Q: The target is a phosphoglycerate mutase family protein, possibly one domain of it: MNNSYILLRHAHSRFSSDDFNRTLSEKGFSSLEQLEFLNACKIDYFISSPYKRAFETVNSSPVQFDKIVLDNRLRERKLSSRFIEDTEFEKTIQYLWQNPDKSLIGGESNREALNRILDLFADLEERYSDKTILLSSHGNLLGILINHFDSSFDYEKWEQMTFPDCFLIDRNGIVKRIMKD

The starting binder is a nanobody: QVQLVESGGGLVQAGGSLKVSCAASGRSISDYNMAWFRQAPGKEREFVSGILMNGDTNYADSVKGRFTISRDNTKNTVSLQMDSLKPEDTAVYYCAASTVITRSGFVGEEDAYWGQGTQVTVSS

Structure prediction before any mutation:
């Protein structure tokens, strides 16, 4: 790759049926101080999911930026058009990790979600070189992307991600967790 | 590439109301933050109102309480309802589409797509 990527999982958010607009929780907002270390990184471009919790994680943090681009390809992997009970959530995620080409009704498979974020990577790799690009996004999508670069990042590693969480993909495609916690 | 065409401008008396509309083609406006800007003769173009992808709206102080922005992703249109119009609202009104947001949460002008504009004239 020609660029380095910082992957930022949004901070803890409130539960809401309005998934697009649900905000960070009080815990989420108070955790944003943990992101100050990103100011020591040379970040050339900021791109975020348009979902409020991903945008708020950058915009309400001490991270310095001038402007941020919103890109729908960074949205969370849609699980289903139907509500998933908390008790079924873990099984559903495990199923999708074991069956990357399968999806629930109205949802995305792991492969479909991967393909759209790799489409964004293709555009960024064509447009930029020798840049550090921060991507503010969501746990499922970022876990799927990390697994693409590092096959040892499995469902169990995804389950251990925090709110927020932060990873670096270097120019050689090596993934490291860089979160300061 | 998104193309934007404004309509609904015209002449109106002070205190009156007018609605301008922006029809988009080529791309869905659901992929953009949308905004209205205006430019009076001899003045710089200024922000009027914006509506983000998530539905959040913002307004210039000079139009708050008088103007209402809305979007209809199904019809691929953005509208600006202008009430209690004043002579100083006279300008060409431009529709803009952008994926860029500034730190203040306003729609960024850089890399924006622009319409050709529609003239609004408010007579005293």
């Amino acid at each position: 790759m020609n660029n380095s990527y910082i992957l930022l999982r949004h901070a803890h958010s409130r539960f809401s049926s309005d998934d697009f607009n649900r905000t960070l929780s009080e815990k989420g907002f108070s955790s944003l101080e943990q992101l100050e270390f990103l100011n020591a990184c040379k970040i050339d471009y900021f791109i975020s999911s348009p979902y409020k919790r991903a945008f708020e994680t950058v915009n309400s943090s001490p991270v310095q930026f001038d402007k941020i681009v919103l890109d729908n390809r960074l949205r969370e992997r849609k699980l289903s058009s139907r509500f998933i009970e908390d008790t079924e959530f873990e099984k559903t995620i495990q199923y999708l990790w074991q069956n990357p080409d399968k999806s629930l009704i109205g949802g995305e498979s792991n492969r479909e979600a991967l393909n759209r974020i790799l489409d964004l990577f293709a555009d960024l790799e064509e447009r930029y070189s020798d840049k550090t690009i921060l991507l503010s996004s969501h746990g499922n999508l970022l876990g799927i992307l990390i697994n693409h670069f590092d096959s040892s990042f499995d469902y169990e590693k995804w389950e251990q991600m925090t709110f927020p969480d932060c990873f670096l993909i270097d120019r050689n495609g090596i993934v490291k967790r860089i979160m300061k916690d | 590439q998104v193309q934007l065409v404004e309509s609904g401008g015209g002449l109106v008396q002070a205190g009156g109301s007018l609605k301008v509309s922006c029809a988009a083609s080529g791309r869905s406006i659901s992929d953009y933050n949308m905004a209205w800007f205006r430019q009076a003769p001899g003045k710089e173009r200024e922000f009027v109102s914006g509506i983000l992808m998530n539905g959040d709206t913002n307004y210039a102080d000079s139009v708050k309480g008088r103007f209402t922005i809305s979007r209809d992703n199904t019809k691929n249109t953005v509208s600006l309802q202008m009430d209690s119009l004043k002579p100083e609202d006279t300008a060409v009104y431009y529709c803009a589409a952008s994926t860029v947001i500034t730190r203040s949460g306003f729609v960024g002008e850089e890399d924006a797509y622009w319409g050709q504009g529609t003239q609004v004239t408010v007579s005293s």

Where does it sit?

A: Its CDR3 pairs backbone to backbone with target D66, I68 and L70, along a strand. CDR2 lies against target F20, P50, K52 and L70, and CDR1 reaches target N72. Numbering is sequential along each chain, with no antibody scheme. All structures and binding changes here are computed predictions rather than measurements.

Q: What does N33D do in CDR1?

A: Binder N33 only grazes target L70. With aspartate, predicted binding is greatly reduced, and the nanobody cannot be placed with confidence. So faint a contact does not explain the loss, though a negative charge may be poorly tolerated beside a leucine.

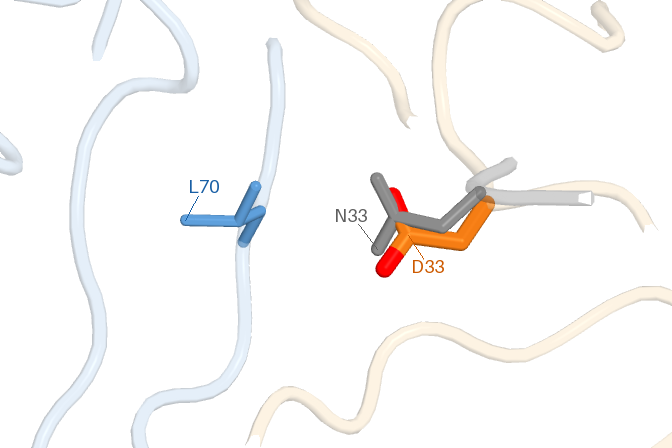
N33D beside target L70, with the old side chain gray, the new one orange and target residues blue. Only one of the repeated predictions is pictured each time, with dashes for its possible hydrogen bonds; only those that persist from model to model count as bonds in the text.

Q: And I101R in CDR3?

A: Binder I101 rests against target F55, I68 and L70, and its backbone hydrogen bonds to that of I68. Arginine is predicted to impair binding severely, leaving no reliable pose. These three hydrophobic residues probably offer a charged group nothing in exchange for the water it must shed.

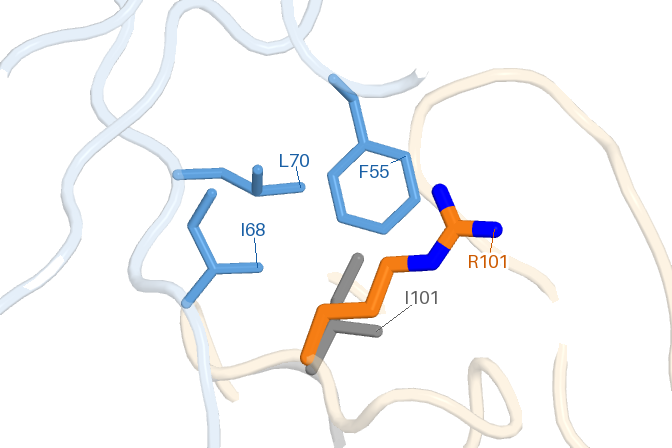
I101R among target F55, I68 and L70.

Q: What about D31Y+V100S+I101A?

A: Binder D31 hydrogen bonds to target N72, V100 leans on target K67, and I101 covers the hydrophobic patch. The mutant ranks far lower and has no dependable pose. Shrinking two neighboring nonpolar side chains plausibly strips away packing, but no single substitution can be blamed.

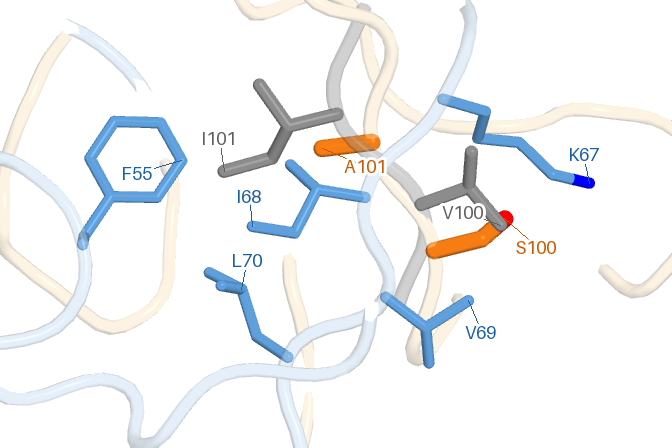
I101A and V100S with target F55, K67, I68, V69 and L70.

Q: How does N54T fare in CDR2?

A: Binder N54 lies against target F20. Predicted affinity is much higher with threonine, and this mutant replaces the start as the working design. T54 meets target P50 and F55 instead, so its methyl group may extend the nonpolar packing around binder I101.

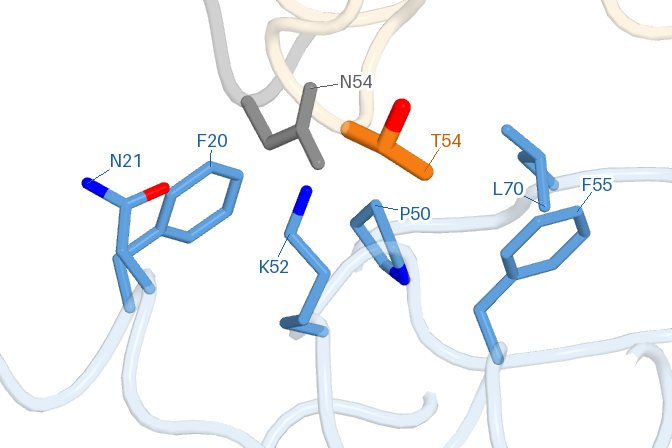
N54T with target F20, N21, P50, K52, F55 and L70.

Q: What happens next door with G55R?

A: Binder G55 hardly reaches target F20. Predicted binding is improved, and G55R joins the working design. R55 now lies against F20, and binder R103 gains contact with target N59. Arginine's long chain and flat tip can cover an aromatic ring, which may account for the gain.

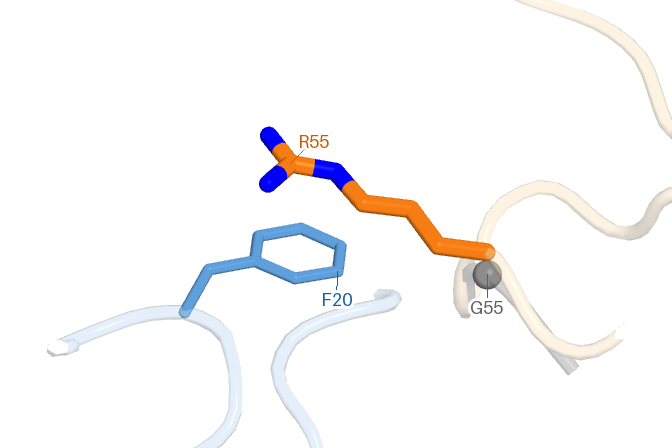
G55R beside target F20.

Q: And D56S+F106R+G108P?

A: Binder D56 forms a salt bridge with target K52, while F106 and G108 have no consistent target contact. The mutant ranks higher, so all three are carried forward. Neither S56 nor R106 holds a contact, but P108 rests on target K67, and binder E110 regains the salt bridge to K67 that it had at the start. Proline may also stiffen CDR3, although the three effects cannot be separated.

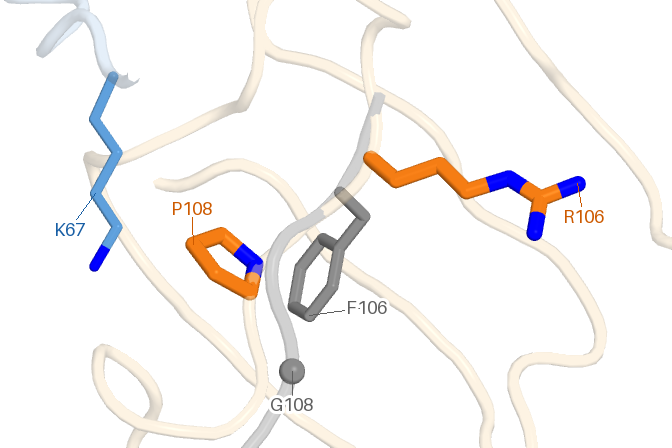
G108P and F106R with target K67.

Q: What does I101P do?

A: Binder I101 supplies both hydrophobic packing and a backbone hydrogen bond to target I68. Predicted affinity is far lower, and no trustworthy pose emerges. Proline lacks an amide hydrogen and constrains the backbone, so it probably disturbs the strand pairing as well as covering less of the patch.

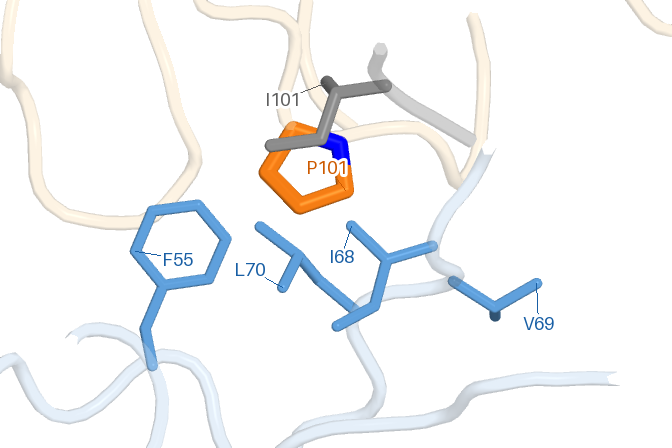
I101P laid onto the earlier design's pose, with target F55, I68, V69 and L70.

Q: How about T54L?

A: Binder T54 contacts target P50 and F55. Predicted binding is essentially unchanged, and the working design keeps threonine. Leucine retains both contacts and adds target L70, which suggests that there is room for it but little to gain from the extra reach.

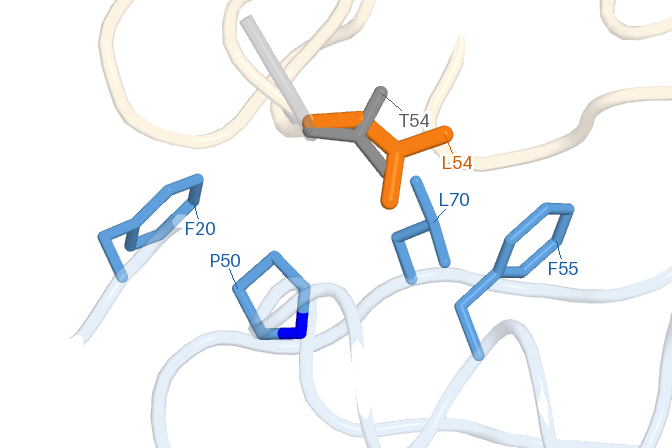
T54L with target F20, P50, F55 and L70.

Q: What comes of S30Y+T54S+R103Y?

A: Binder S30 makes a backbone hydrogen bond to target N72, and T54 sits on target P50 and F55. Binder R103 hydrogen bonds to the target backbone at N59, S61 and V63 while lying against N59 and F65. The combination is predicted to impair binding and is set aside.

Y30 keeps its bond and adds packing on N72, S54 shifts to target F20, and Y103 has only F65 and a backbone hydrogen bond to N59. Binder M53 and R55 lose target D71 and F20, respectively. Losing arginine's several hydrogen bond donors or threonine's methyl could each contribute.

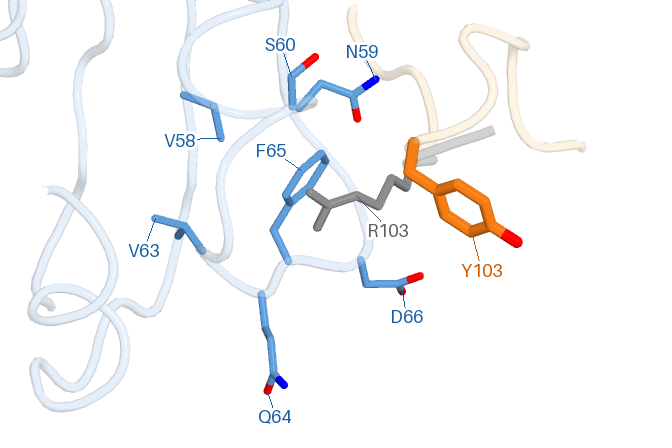
R103Y with target V58, N59, S60, V63, Q64, F65 and D66.

Q: What about N33R?

A: Binder N33 just brushes target L70. Arginine ranks far lower and finds no steady partner. Binder S30 and D31 lose their hydrogen bonds to target N72, M53 trades target D71 for F20, and T54 picks up target F20 and N21. The longer side chain seems to displace CDR1 and CDR2.

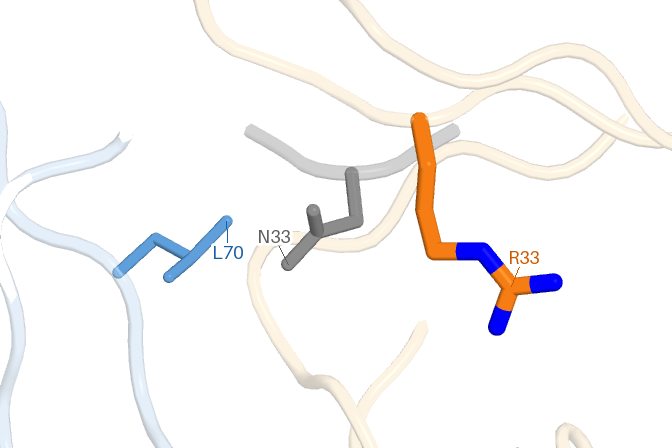
N33R near target L70.

Q: And T102V?

A: Binder T102 makes only glancing contact with target D66. Predicted affinity stays about level, so the substitution is not kept. Valine skims target D66 and K67, suggesting that the interface depends little on threonine's hydroxyl here.

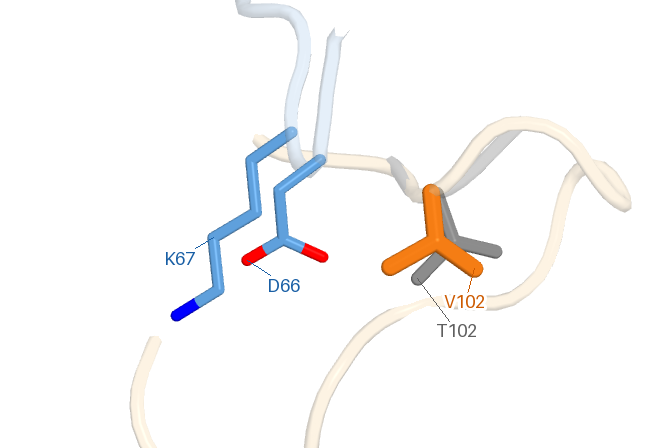
T102V with target D66 and K67.

Q: How does T54P compare?

A: Binder T54 nestles against target P50 and F55. With proline, predicted binding is reduced. P54 merely grazes target F20, and binder M53 loses target D71. The ring probably bends CDR2 away from the nonpolar surface.

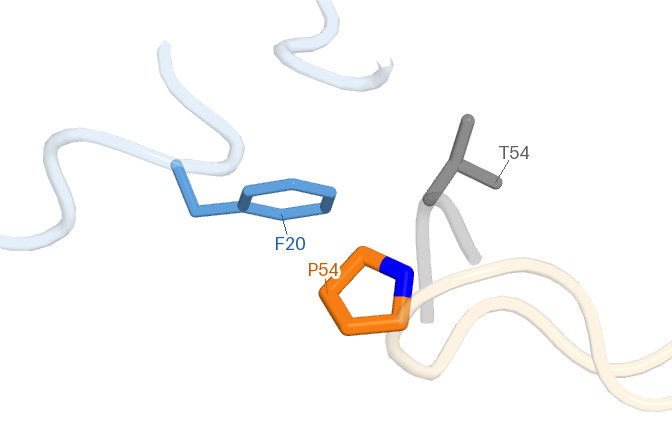
T54P near target F20, with the old binder laid onto the new pose.

Q: What does N33Y do?

A: Binder N33 sits at the fringe of target L70. Tyrosine is predicted to impair binding greatly, and it makes no lasting target contact. Binder T54 leaves target F55 for F20 and hydrogen bonds to target N21, while binder M53 and R55 lose target D71 and F20. The bulky ring may push CDR2 into an arrangement whose new bonds do not repay the lost packing.

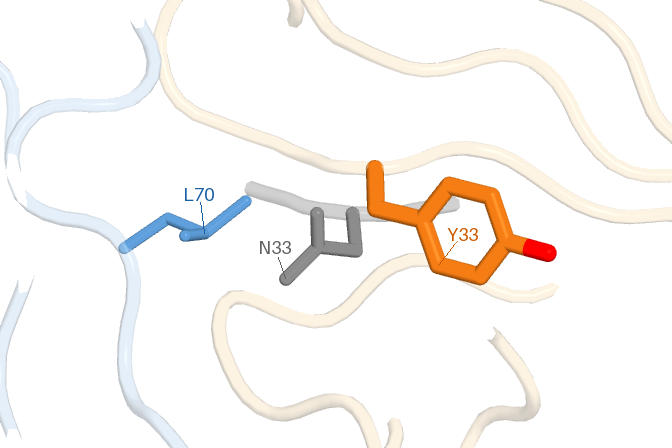
N33Y near target L70.

Q: And T54V?

A: Binder T54, which touches target P50 and F55, has its hydroxyl exchanged for a methyl. The mutant ranks lower. V54 keeps P50 but misses F55. Reaching both seems to matter more than hydrophobicity itself, since threonine and leucine do so and the other residues tried here do not. Why the similarly shaped valine falls short is unclear.

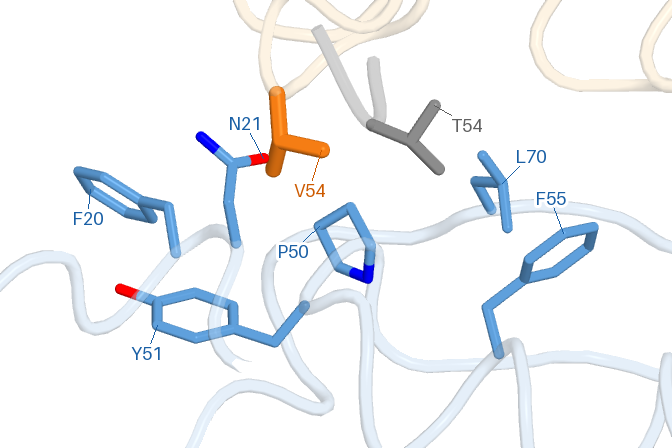
T54V with target F20, N21, P50, Y51, F55 and L70.

Q: What happens with R55G?

A: Binder R55 covers target F20. Returning to glycine lowers predicted affinity. Contact with F20 nearly vanishes, binder M53 loses target D71, and T54 loses target F55. This agrees with the earlier G55R result and suggests that arginine also helps seat its neighbors.

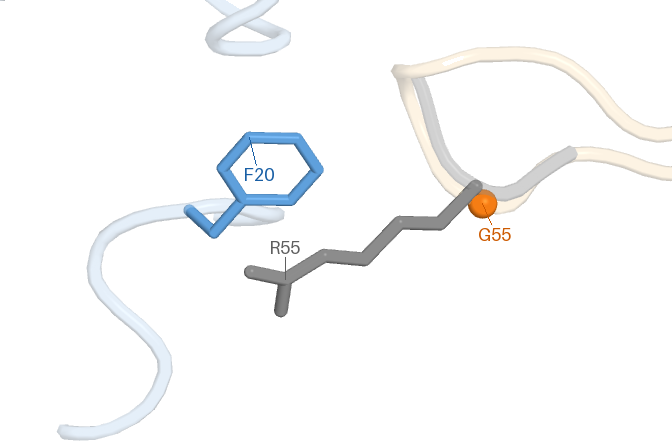
R55G beside target F20.

Q: How about N33H?

A: Binder N33 has only its faint contact with target L70. Predicted binding is sharply reduced. Histidine lies more fully against L70, but binder S30, M53 and T54 lose target N72, D71 and P50, respectively. Taken with the other substitutions here, this suggests that a small, neutral residue lets the surrounding loops settle into place.

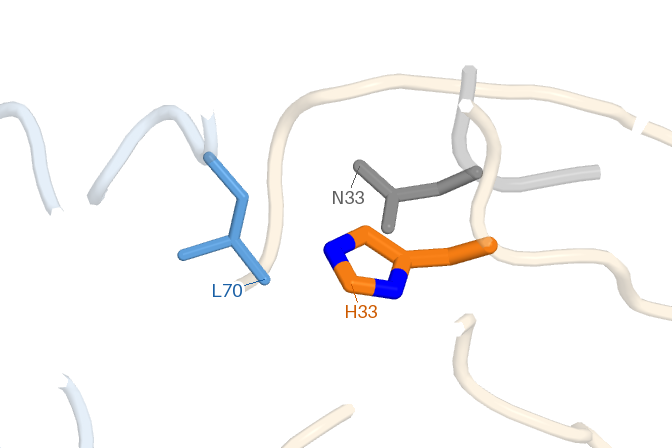
N33H beside target L70.

Q: What about M53A+R55F+E110Q?

A: Binder M53 touches target P50, L70 and D71, R55 rests on target F20, and E110 forms a salt bridge with target K67. The mutant ranks far lower, and its placement is uncertain. Removing both methionine's packing and a charge pair is a plausible cause, but each substitution's share is unknown.

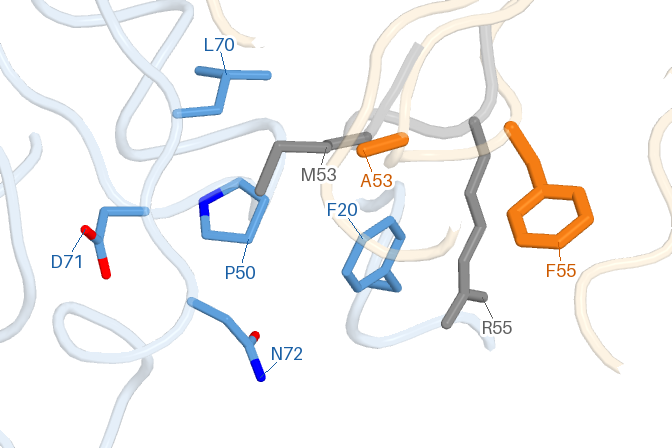
M53A and R55F with target F20, P50, L70, D71 and N72.

Q: And P108E?

A: Binder P108 leans on target K67. Predicted binding is about the same, so proline stays. E108 keeps the packing and adds a salt bridge to K67, and binder R103 gains a backbone pairing with target D66. However, binder D111 loses its own bridge to K67, so one charge pair probably just replaces another.

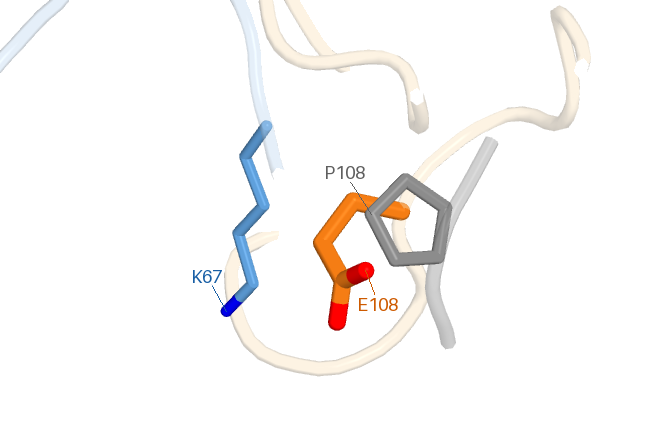
P108E beside target K67.

Q: Which design ranks best overall?

A: The working design carrying N54T+G55R+D56S+F106R+G108P. Its predicted affinity is far higher than that of the start, and its interface is modelled with confidence.

Its sequence is: QVQLVESGGGLVQAGGSLKVSCAASGRSISDYNMAWFRQAPGKEREFVSGILMTRSTNYADSVKGRFTISRDNTKNTVSLQMDSLKPEDTAVYYCAASTVITRSGRVPEEDAYWGQGTQVTVSS

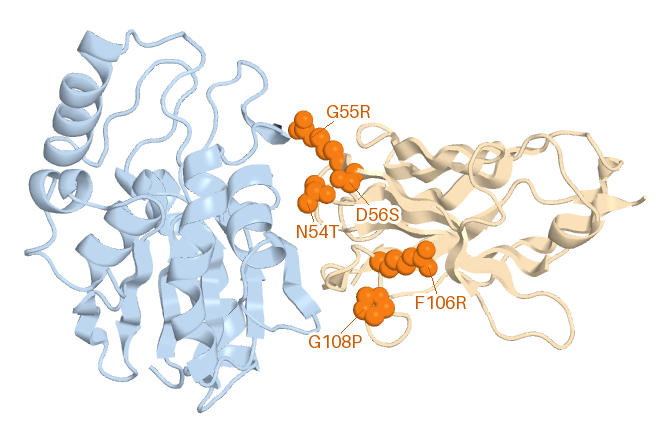
The final complex, with the target pale blue, the binder pale orange and side chains that differ from the start as orange spheres.

Q: What does this target want from a binder?

A: The predictions favor a CDR3 that pairs with the target strand through the backbones of T99 and I101, with isoleucine's nonpolar side chain covering target F55, I68 and L70. In the favored design, binder R103 donates hydrogen bonds to the target backbone, while V100 and P108 pack against target K67 and the acidic E110 and D111 pair with its charge. The separate worth of these flanking contacts is less certain, and another acid at binder position 108 brings no clear gain.

In CDR2, they favor a residue at 54 that reaches both target P50 and F55, as threonine and leucine do, and arginine at 55 against target F20. Binder M53 spans target P50, L70 and D71, although it is never changed alone. In CDR1, they favor keeping N33, with S30 and D31 hydrogen bonded to target N72.

On the binder, they argue against arginine or proline at 101, proline or valine at 54, glycine at 55, and charge or bulk at 33, a position that matters despite scarcely touching the target.